# A minibinder against a trichome birefringence-like domain

The target was a trichome birefringence-like C-terminal domain-containing protein from flowering plants (Mesangiospermae), possibly represented by a single domain.

Target sequence: MFVGDSLNRNQWESMVCLVQSAVSPDKKYVTWEDQRVVFHAWEFNATVEFYWSPFLVESNSDNPKIHSIPTRIIDASAIAAHAENWRNADYLVFNTYIWWMNTLNMKLKRPGGQDWEDHDEVVRIEAYRKVLNTWAGWVNDNIDPARTSVFFMSMSPLHLSSSSLHSFWPF

Its site combined a helical surface bearing M15, L18 and V19, a strand edge around T47, and an aromatic patch formed by F2, Y91 and F151.

The starting binder had 69 residues: SPDSLAAILNFANGKSVFIMIKRQSPDSDKYNVRVYFHDDDGKEEVERYEATYEELADLIKKVMEEFSQ

Computed backbone of the complex, before any changes:
């Protein structure tokens, strides 16, 4: 399962464009359910899945149908609801990059805050570190490395060299 | 043509494969293709291929035929 922002969605789309050319026209389709986009190559009983989670943690940007959010706010400690969709995958490929590049400061929901308006502004690198700590803690506590292979992509395709697919943030 | 592509294919039989496609160099028309999967004992394996961009669709079809069994 691919999990991430518009960069991972573009990777999913590019790969689906290639895969679909190998599938009979009447034996393939796409489904959209909440944060999941699934290409079905039912000719081969195969799927290619993308999970929309642009900041990995919970955010006010978790609806993939809403393309413009004036103020992007995250809950840097809240990952479990998203991660229930990741728990049983054999392969997880995470990306969170392009949506961070739009601002120098992130807005973080205050602990115990009731809505997104209850937030603080934090320098981007500090917010990103908090998110990666939450994500790494979840992976450490919930993923069996003998069953699930986890990958983290570090770069936008707009700035990629051929060597950056497995690199960690920051570059 | 992109410098890299990646996808995870999930099969109804419970198998999954992770395909990584990377241009050999900026000037090359060739790609290195890595297909990661788990064998019947749960050990991670990798198959390696070399292909042009035009050959990638047929390679992916062969992967889908193999792992859909």
């Amino acid at each position: 399962m691919f999990v991430g922002d518009s960069l991972n969605r573009n990777q999913w789309e590019s790969m689906v464009c290639l895969v679909q050319s190998a599938v009979s026209p009447d034996k393939k389709y796409v489904t959209w359910e909440d944060q999941r986009v699934v290409f079905h190559a039912w000719e081969f009983n195969a799927t290619v899945e993308f999970y929309w989670s642009p900041f990995l943690v919970e955010s006010n940007s978790d609806n993939p149908k809403i393309h413009s959010i004036p103020t992007r706010i995250i809950d840097a400690s809240a990952i479990a609801a998203h991660a229930e969709n990741w728990r049983n995958a054999d392969y997880l490929v995470f990306n969170t990059y392009i949506w961070w590049m739009n601002t120098l400061n992130m807005k973080l929901k205050r602990p115990g805050g009731q809505d997104w308006e209850d937030h603080d502004e934090v320098v981007r690198i500090e917010a990103y570190r908090k998110v990666l700590n939450t994500w790494a803690g979840w992976v450490n506590d919930n993923i069996d490395p003998a069953r699930t292979s986890v990958f983290f992509m570090s770069m936008s395709p707009l700035h990629l060299s051929s060597s950056s697919l497995h690199s960690f943030w920051p570059f | 043509s992109p410098d890299s592509l990646a996808a995870i294919l999930n099969f109804a039989n419970g198998k999954s494969v992770f395909i990584m496609i990377k241009r050999q160099s900026p000037d090359s028309d060739k790609y290195n293709v890595r297909v990661y999967f788990h064998d019947d004992d749960g050990k991670e394996e990798v198959e390696r291929y070399e292909a042009t961009y035009e050959e990638l669709a047929d390679l992916i079809k062969k992967v889908m035929e193999e792992f859909s069994q």

Its first strand ran along the target's strand edge, its sheet covered the aromatic patch, and its helix lay against target L18, V19 and F44. All structures and outcomes here were computed, and no affinity was measured. Each trial made replacements in the binder and was compared with the working design, the best found up to that point.

## The margins of the sheet

The first trial replaced A to G at position 6, N to T at 10 and H to K at 38. A6 had touched target F2, N10 had paired with the T47 backbone, and H38 had hydrogen-bonded to Y91. Introducing these replacements was predicted to leave binding about intact, and the starting design stayed. T10 kept the backbone pairing, G6 made only faint contacts, and K38 bonded to target S149, perhaps compensating for the loss of Y91.

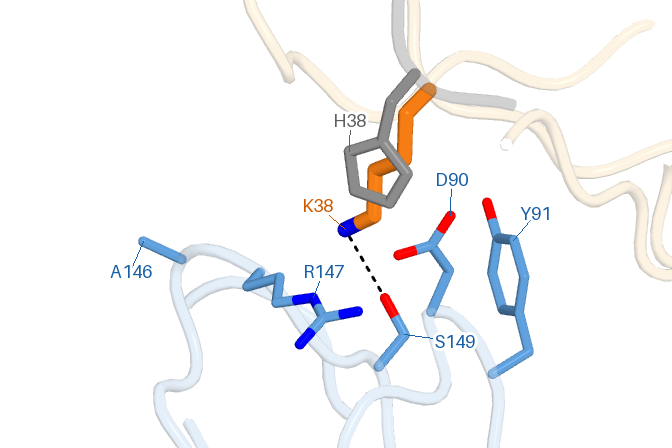
H to K at position 38 near target Y91 and S149, with the old side chain gray, the new one orange and target residues blue. Only one of the repeated predictions is pictured each time, with dashes for its possible hydrogen bonds; the description keeps to bonds found in a majority of the models.

Next came M to P at position 20, which had no steady partner, and G to W at 42, which had grazed target A146. Predicted affinity stood about level with that of the working design, so neither was kept. P20 reached target F171 and W42 met D90, A146 and R147, but several contacts with M15 disappeared, possibly cancelling these gains.

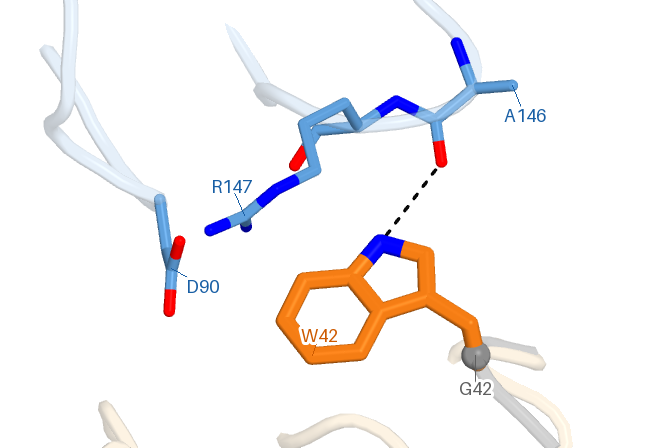
G to W at position 42 beside target D90, A146 and R147.

L to E at position 5, which had rested on target S14, accompanied K to L at 30, a loop position without steady contact. So edited, the binder was expected to bind about as strongly, and the pair was set aside. E5 hydrogen-bonded to S14, apparently an even exchange for nonpolar contact, while L30 still found no partner.

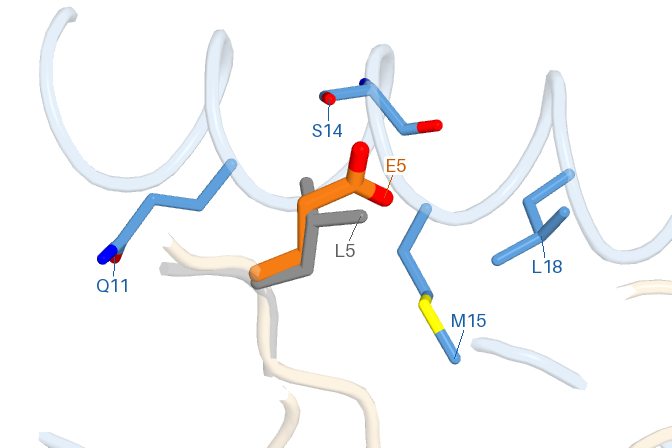
L to E at position 5 beside target S14, M15 and L18.

## The first strand and the helix

A to G at position 7 was tried with M to L at 64. A7 had pressed against target M15, and M64 against V19 and F44. The pair was predicted to make a far better binder, which became the working design. G7 only brushed F2 and M15, L64 retained F44, and binder S1 reached F171. Several other contacts were lost, so contacts alone did not explain the gain. Removing a methyl group may have let the strand settle more comfortably.

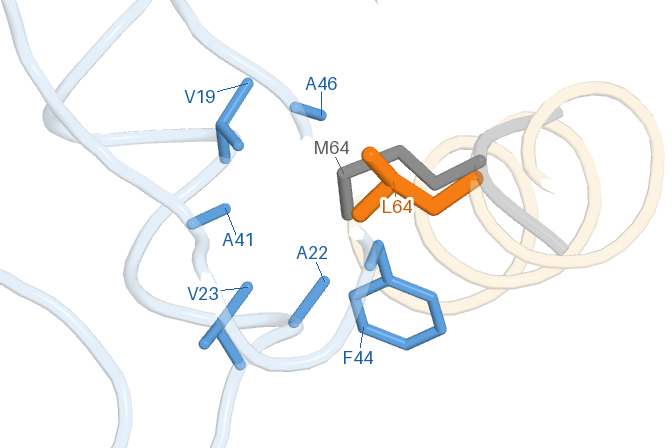
M to L at position 64 near target V19, F44 and A46.

The following trial made L to I at position 9, lightly touching target V19, T47 and V48, and A to G at 12, backbone-bonded to N45. Introducing them left predicted binding much the same, and they were dropped. I9 remained in light contact and G12 preserved the bond, which required no side chain.

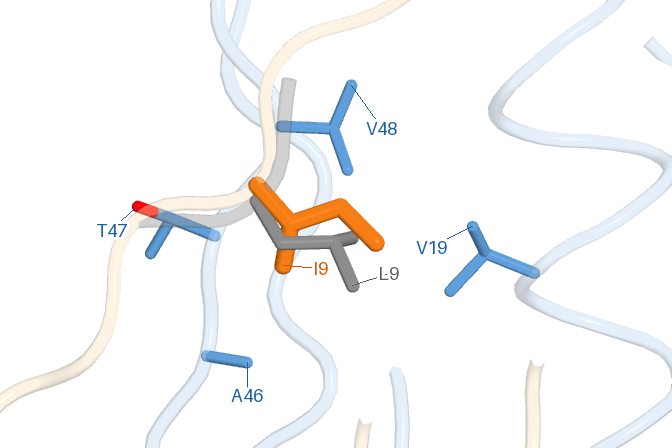
L to I at position 9 near target V19, T47 and V48.

L to W at position 5 came with H to W at 38. L5 had by then covered target S14, M15 and L18, while H38 bonded to Y91. Computed affinity fell below that of the working design, which was retained. W5 held only S14, and W38 spread over D90, Y91, A146 and R147 without the hydrogen bond. Either bulky ring may have fitted poorly.

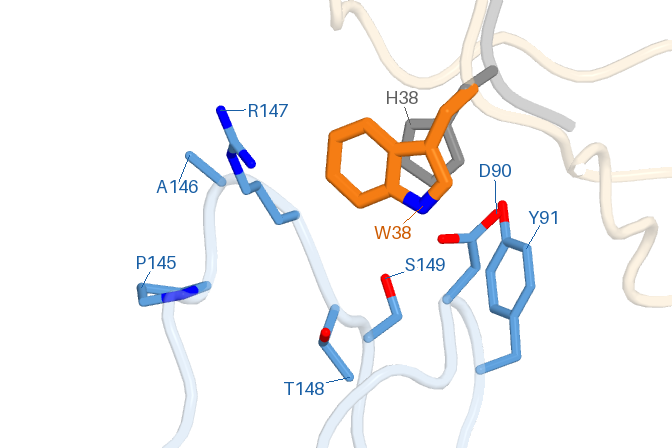
H to W at position 38 among target D90, Y91, A146 and R147.

Another trial combined L to Y at position 5, I to V at 60 and S to Y at 68. L5 had lain against target S14, M15 and L18, I60 against L18, V19 and A22, and S68 against F44. This binder was expected to bind less strongly and was discarded. Y5 lost M15 and V60 lost A22, although Y68 added N45. Thinner coverage of the target's helical surface was a plausible cause.

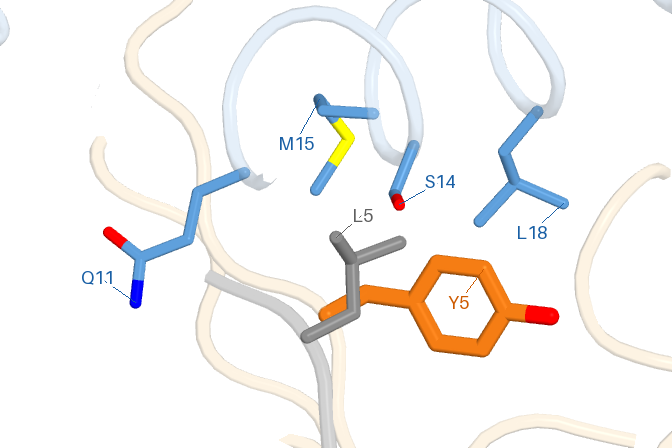
L to Y at position 5 beside target S14, M15 and L18.

I to L at position 8 was joined by A to V at 12 and G to E at 14. I8 had nestled among target M1, F2 and Y91, A12 had paired with N45, and G14 had skimmed D90. Together they were predicted to make a far poorer binder and were not adopted. The variant could not be placed reliably on the target, leaving the cause uncertain. Leucine lacks the beta-branching that favors strands, valine might have strained the loop, and glutamate could have repelled D90.

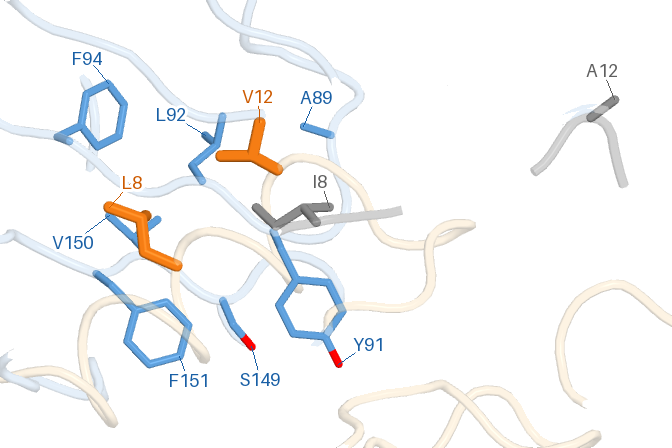
I to L at position 8 and A to V at 12, superimposed on the earlier pose, with target Y91, L92 and F151.

## The aromatic patch and the helical surface

S to R at position 16, Y to F at 36 and E to D at 65 followed. S16 had sat against target D90 and Y91, Y36 had grazed Y91, and E65 had leaned on F44. Introducing them was predicted to lower binding greatly, so the working design stood. R16 kept both partners without a hydrogen bond to D90, F36 met Y91 more fully, and the shorter D65 nearly lost F44. These modest shifts did not account for so large a drop.

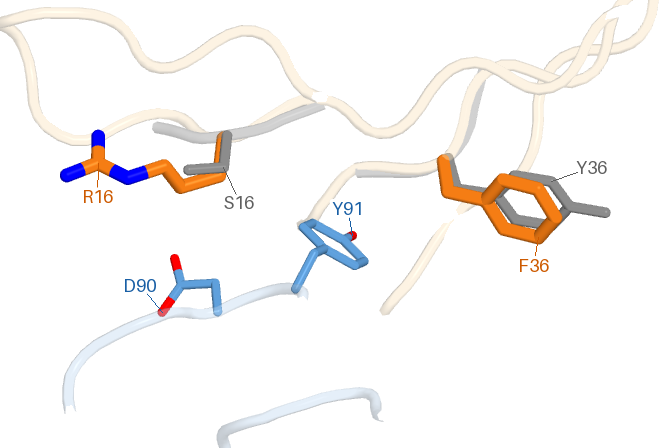
S to R at position 16 and Y to F at 36 beside target D90 and Y91.

In the binder's helix, I to F at position 60 was paired with L to I at 64. I60 had contacted target L18, V19 and A22, and L64 had contacted F44. Predicted affinity stood far below that of the working design, and both were abandoned. F60 exchanged A22 for M15 and I64 kept F44, but binder I8 and F18 both lost target F2. Reshaping the helix face may have levered the sheet away.

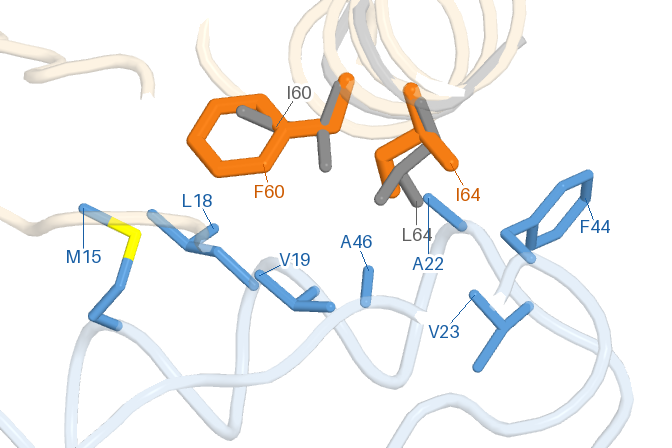
I to F at position 60 and L to I at 64 facing target M15, L18, V19 and F44.

The first strand then received L to M at position 5, A to G at 6 and I to V at 8. L5 had covered target S14, M15 and L18, the A6 backbone had bonded to Q11, and I8 had met M1, F2 and Y91. The result was expected to bind more strongly and became the working design. M5 held S14 and L18, G6 paired with the Q11 backbone, and V8 kept its predecessor's partners. Binder P2, S4 and L9 gained hold of S14, Q11 and V48, respectively. A slimmer strand probably seated better, though no replacement could be credited alone.

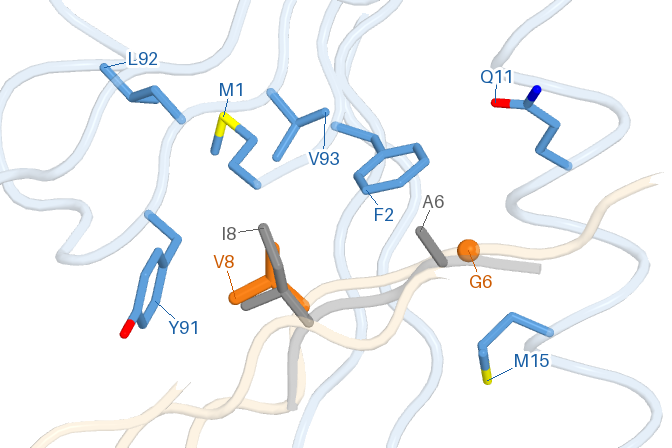
I to V at position 8 and A to G at 6 near target M1, F2, Q11 and Y91.

Y to F at position 36, lying on target Y91 and F151, was tested with H to R at 38, bonded to Y91. The pair left the binder essentially unchanged in predicted strength and was not kept. F36 preserved both contacts, while R38 bonded to S149 and the backbone of P145 and A146. The tyrosine hydroxyl seemed dispensable, shifting suspicion for the earlier drop toward R16 or D65.

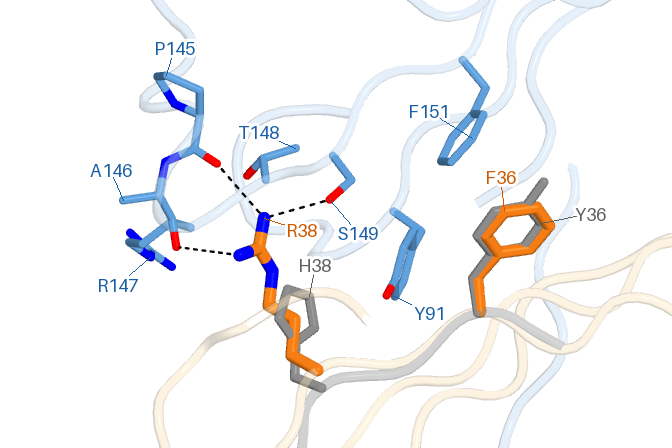
H to R at position 38 and Y to F at 36 near target Y91, A146, S149 and F151.

## The strand edge and its surroundings

N to S at position 10, F to H at 11 and L to K at 64 were made together. N10 had paired with target T47, F11 had covered A46, and L64 had lain between V19 and F44. Introducing them sharply lowered predicted binding, and they were rejected. No dependable bound arrangement emerged. Placing lysine and histidine against nonpolar surface was a likely cost, since polar groups resist losing their water.

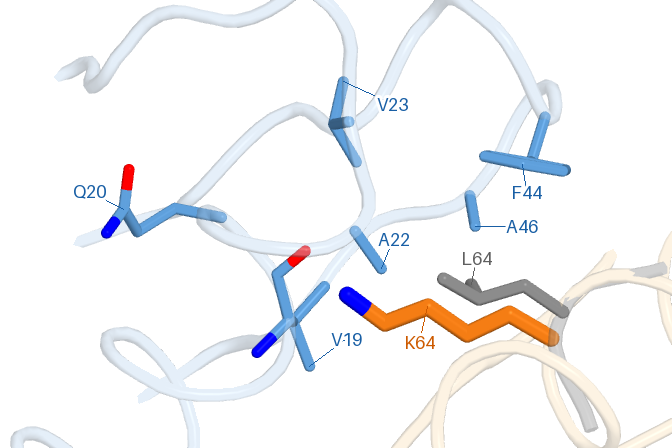
L to K at position 64, superimposed on the earlier pose, near target V19, F44 and A46.

F to Y at position 11, against target A46, came with E to K at 44, hydrogen-bonded to S149. Computed affinity stayed roughly level, and the working design remained. Y11 still covered A46, while K44 bonded to S149 and the P145 backbone. The tolerated charge reversal suggested that hydrogen bonding mattered more there than charge.

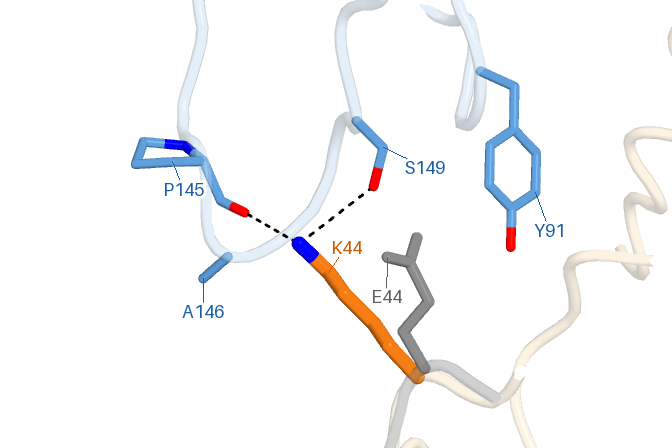
E to K at position 44 near target P145 and S149.

A further trial made S to Q at position 4, G to D at 7 and F to L at 37. S4 had bonded to target Q11, G7 had skimmed F2, M15 and V48, and the F37 backbone had bonded to Y91. This binder was expected to bind less strongly and was passed over. Q4 and L37 kept their bonds, but D7 pushed against those nonpolar residues, and neighboring V8 lost M1 and F2. A carboxylate wedged there probably lifted the strand.

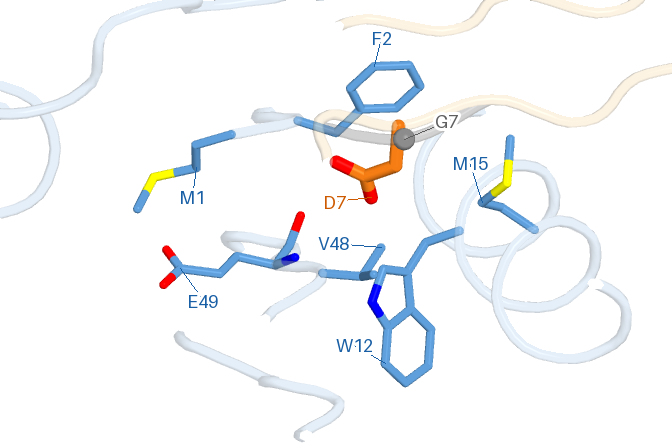
G to D at position 7 among target F2, M15 and V48.

S to V at position 16, bonded to target D90, accompanied L to M at 64, against V19 and F44. They were predicted to give an about equally good binder and were not carried forward. V16 lost the hydrogen bond but still touched D90 and Y91, and M64 kept both partners. Tolerance of the restored methionine hinted that G7 had supplied much of the earlier large gain.

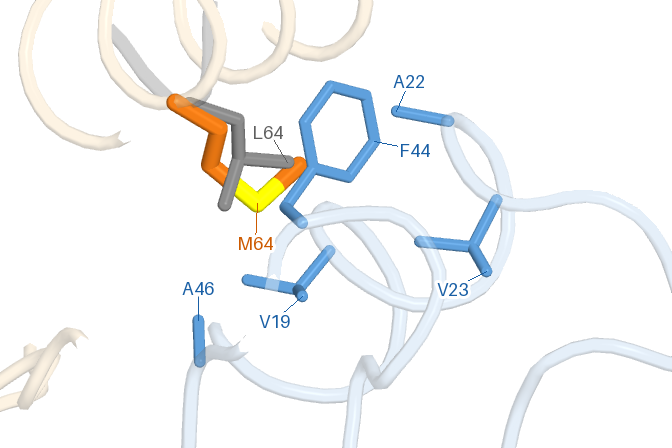
L to M at position 64 beside target V19 and F44.

L to F at position 9, touching target V48, was combined with F to W at 37, backbone-bonded to Y91. Introducing them left predicted binding about intact, so the working design stayed. F9 extended to M15 and V19, and W37 kept its bond. However, binder I60 lost M15 and H38 traded its Y91 bond for S149, so contacts seemed merely redistributed.

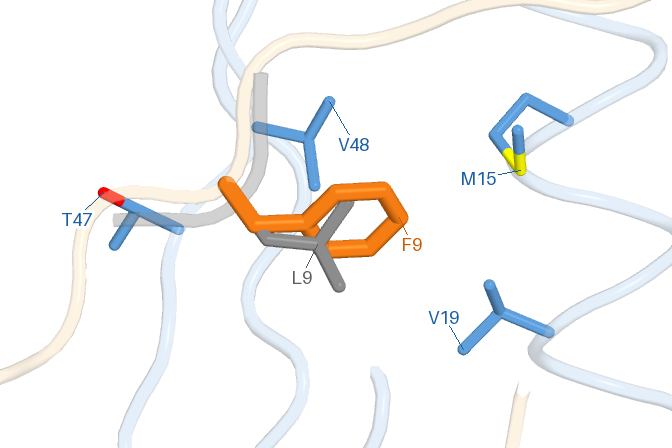
L to F at position 9 near target M15, V19 and V48.

## What the target wanted from a binder

The best design overall carried L to M at position 5, A to G at 6 and 7, I to V at 8 and M to L at 64. It was predicted to bind far better than the start, through a confidently modelled interface.

Final sequence: SPDSMGGVLNFANGKSVFIMIKRQSPDSDKYNVRVYFHDDDGKEEVERYEATYEELADLIKKVLEEFSQ

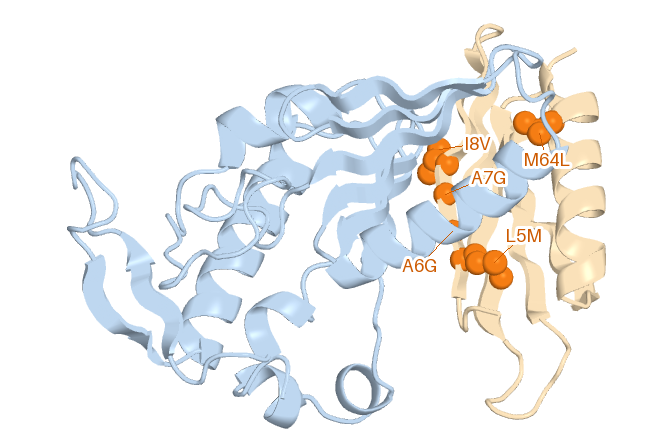
The final complex, with the target pale blue, the binder pale orange and side chains differing from the start as orange spheres.

The predictions favored a slim first strand, with glycine at binder positions 6 and 7, valine at 8, and backbone bonds from 6, 10 and 12 to target Q11, T47 and N45. They favored nonpolar cover on either side: binder F18 and an aromatic ring at 36 over target Y91 and F151, another ring at 11 over A46, methionine at 5 and isoleucine at 60 against L18, and leucine or methionine at 64 against V19 and F44. Binder positions 38 and 44 accepted several hydrogen-bonding side chains.

Although replacements were never tested singly, the predictions argued against charge at binder positions 7 and 64, large rings at 5 and 60, and changes that pulled the sheet off target F2. Added bulk at the margins brought new contacts but no predicted gain.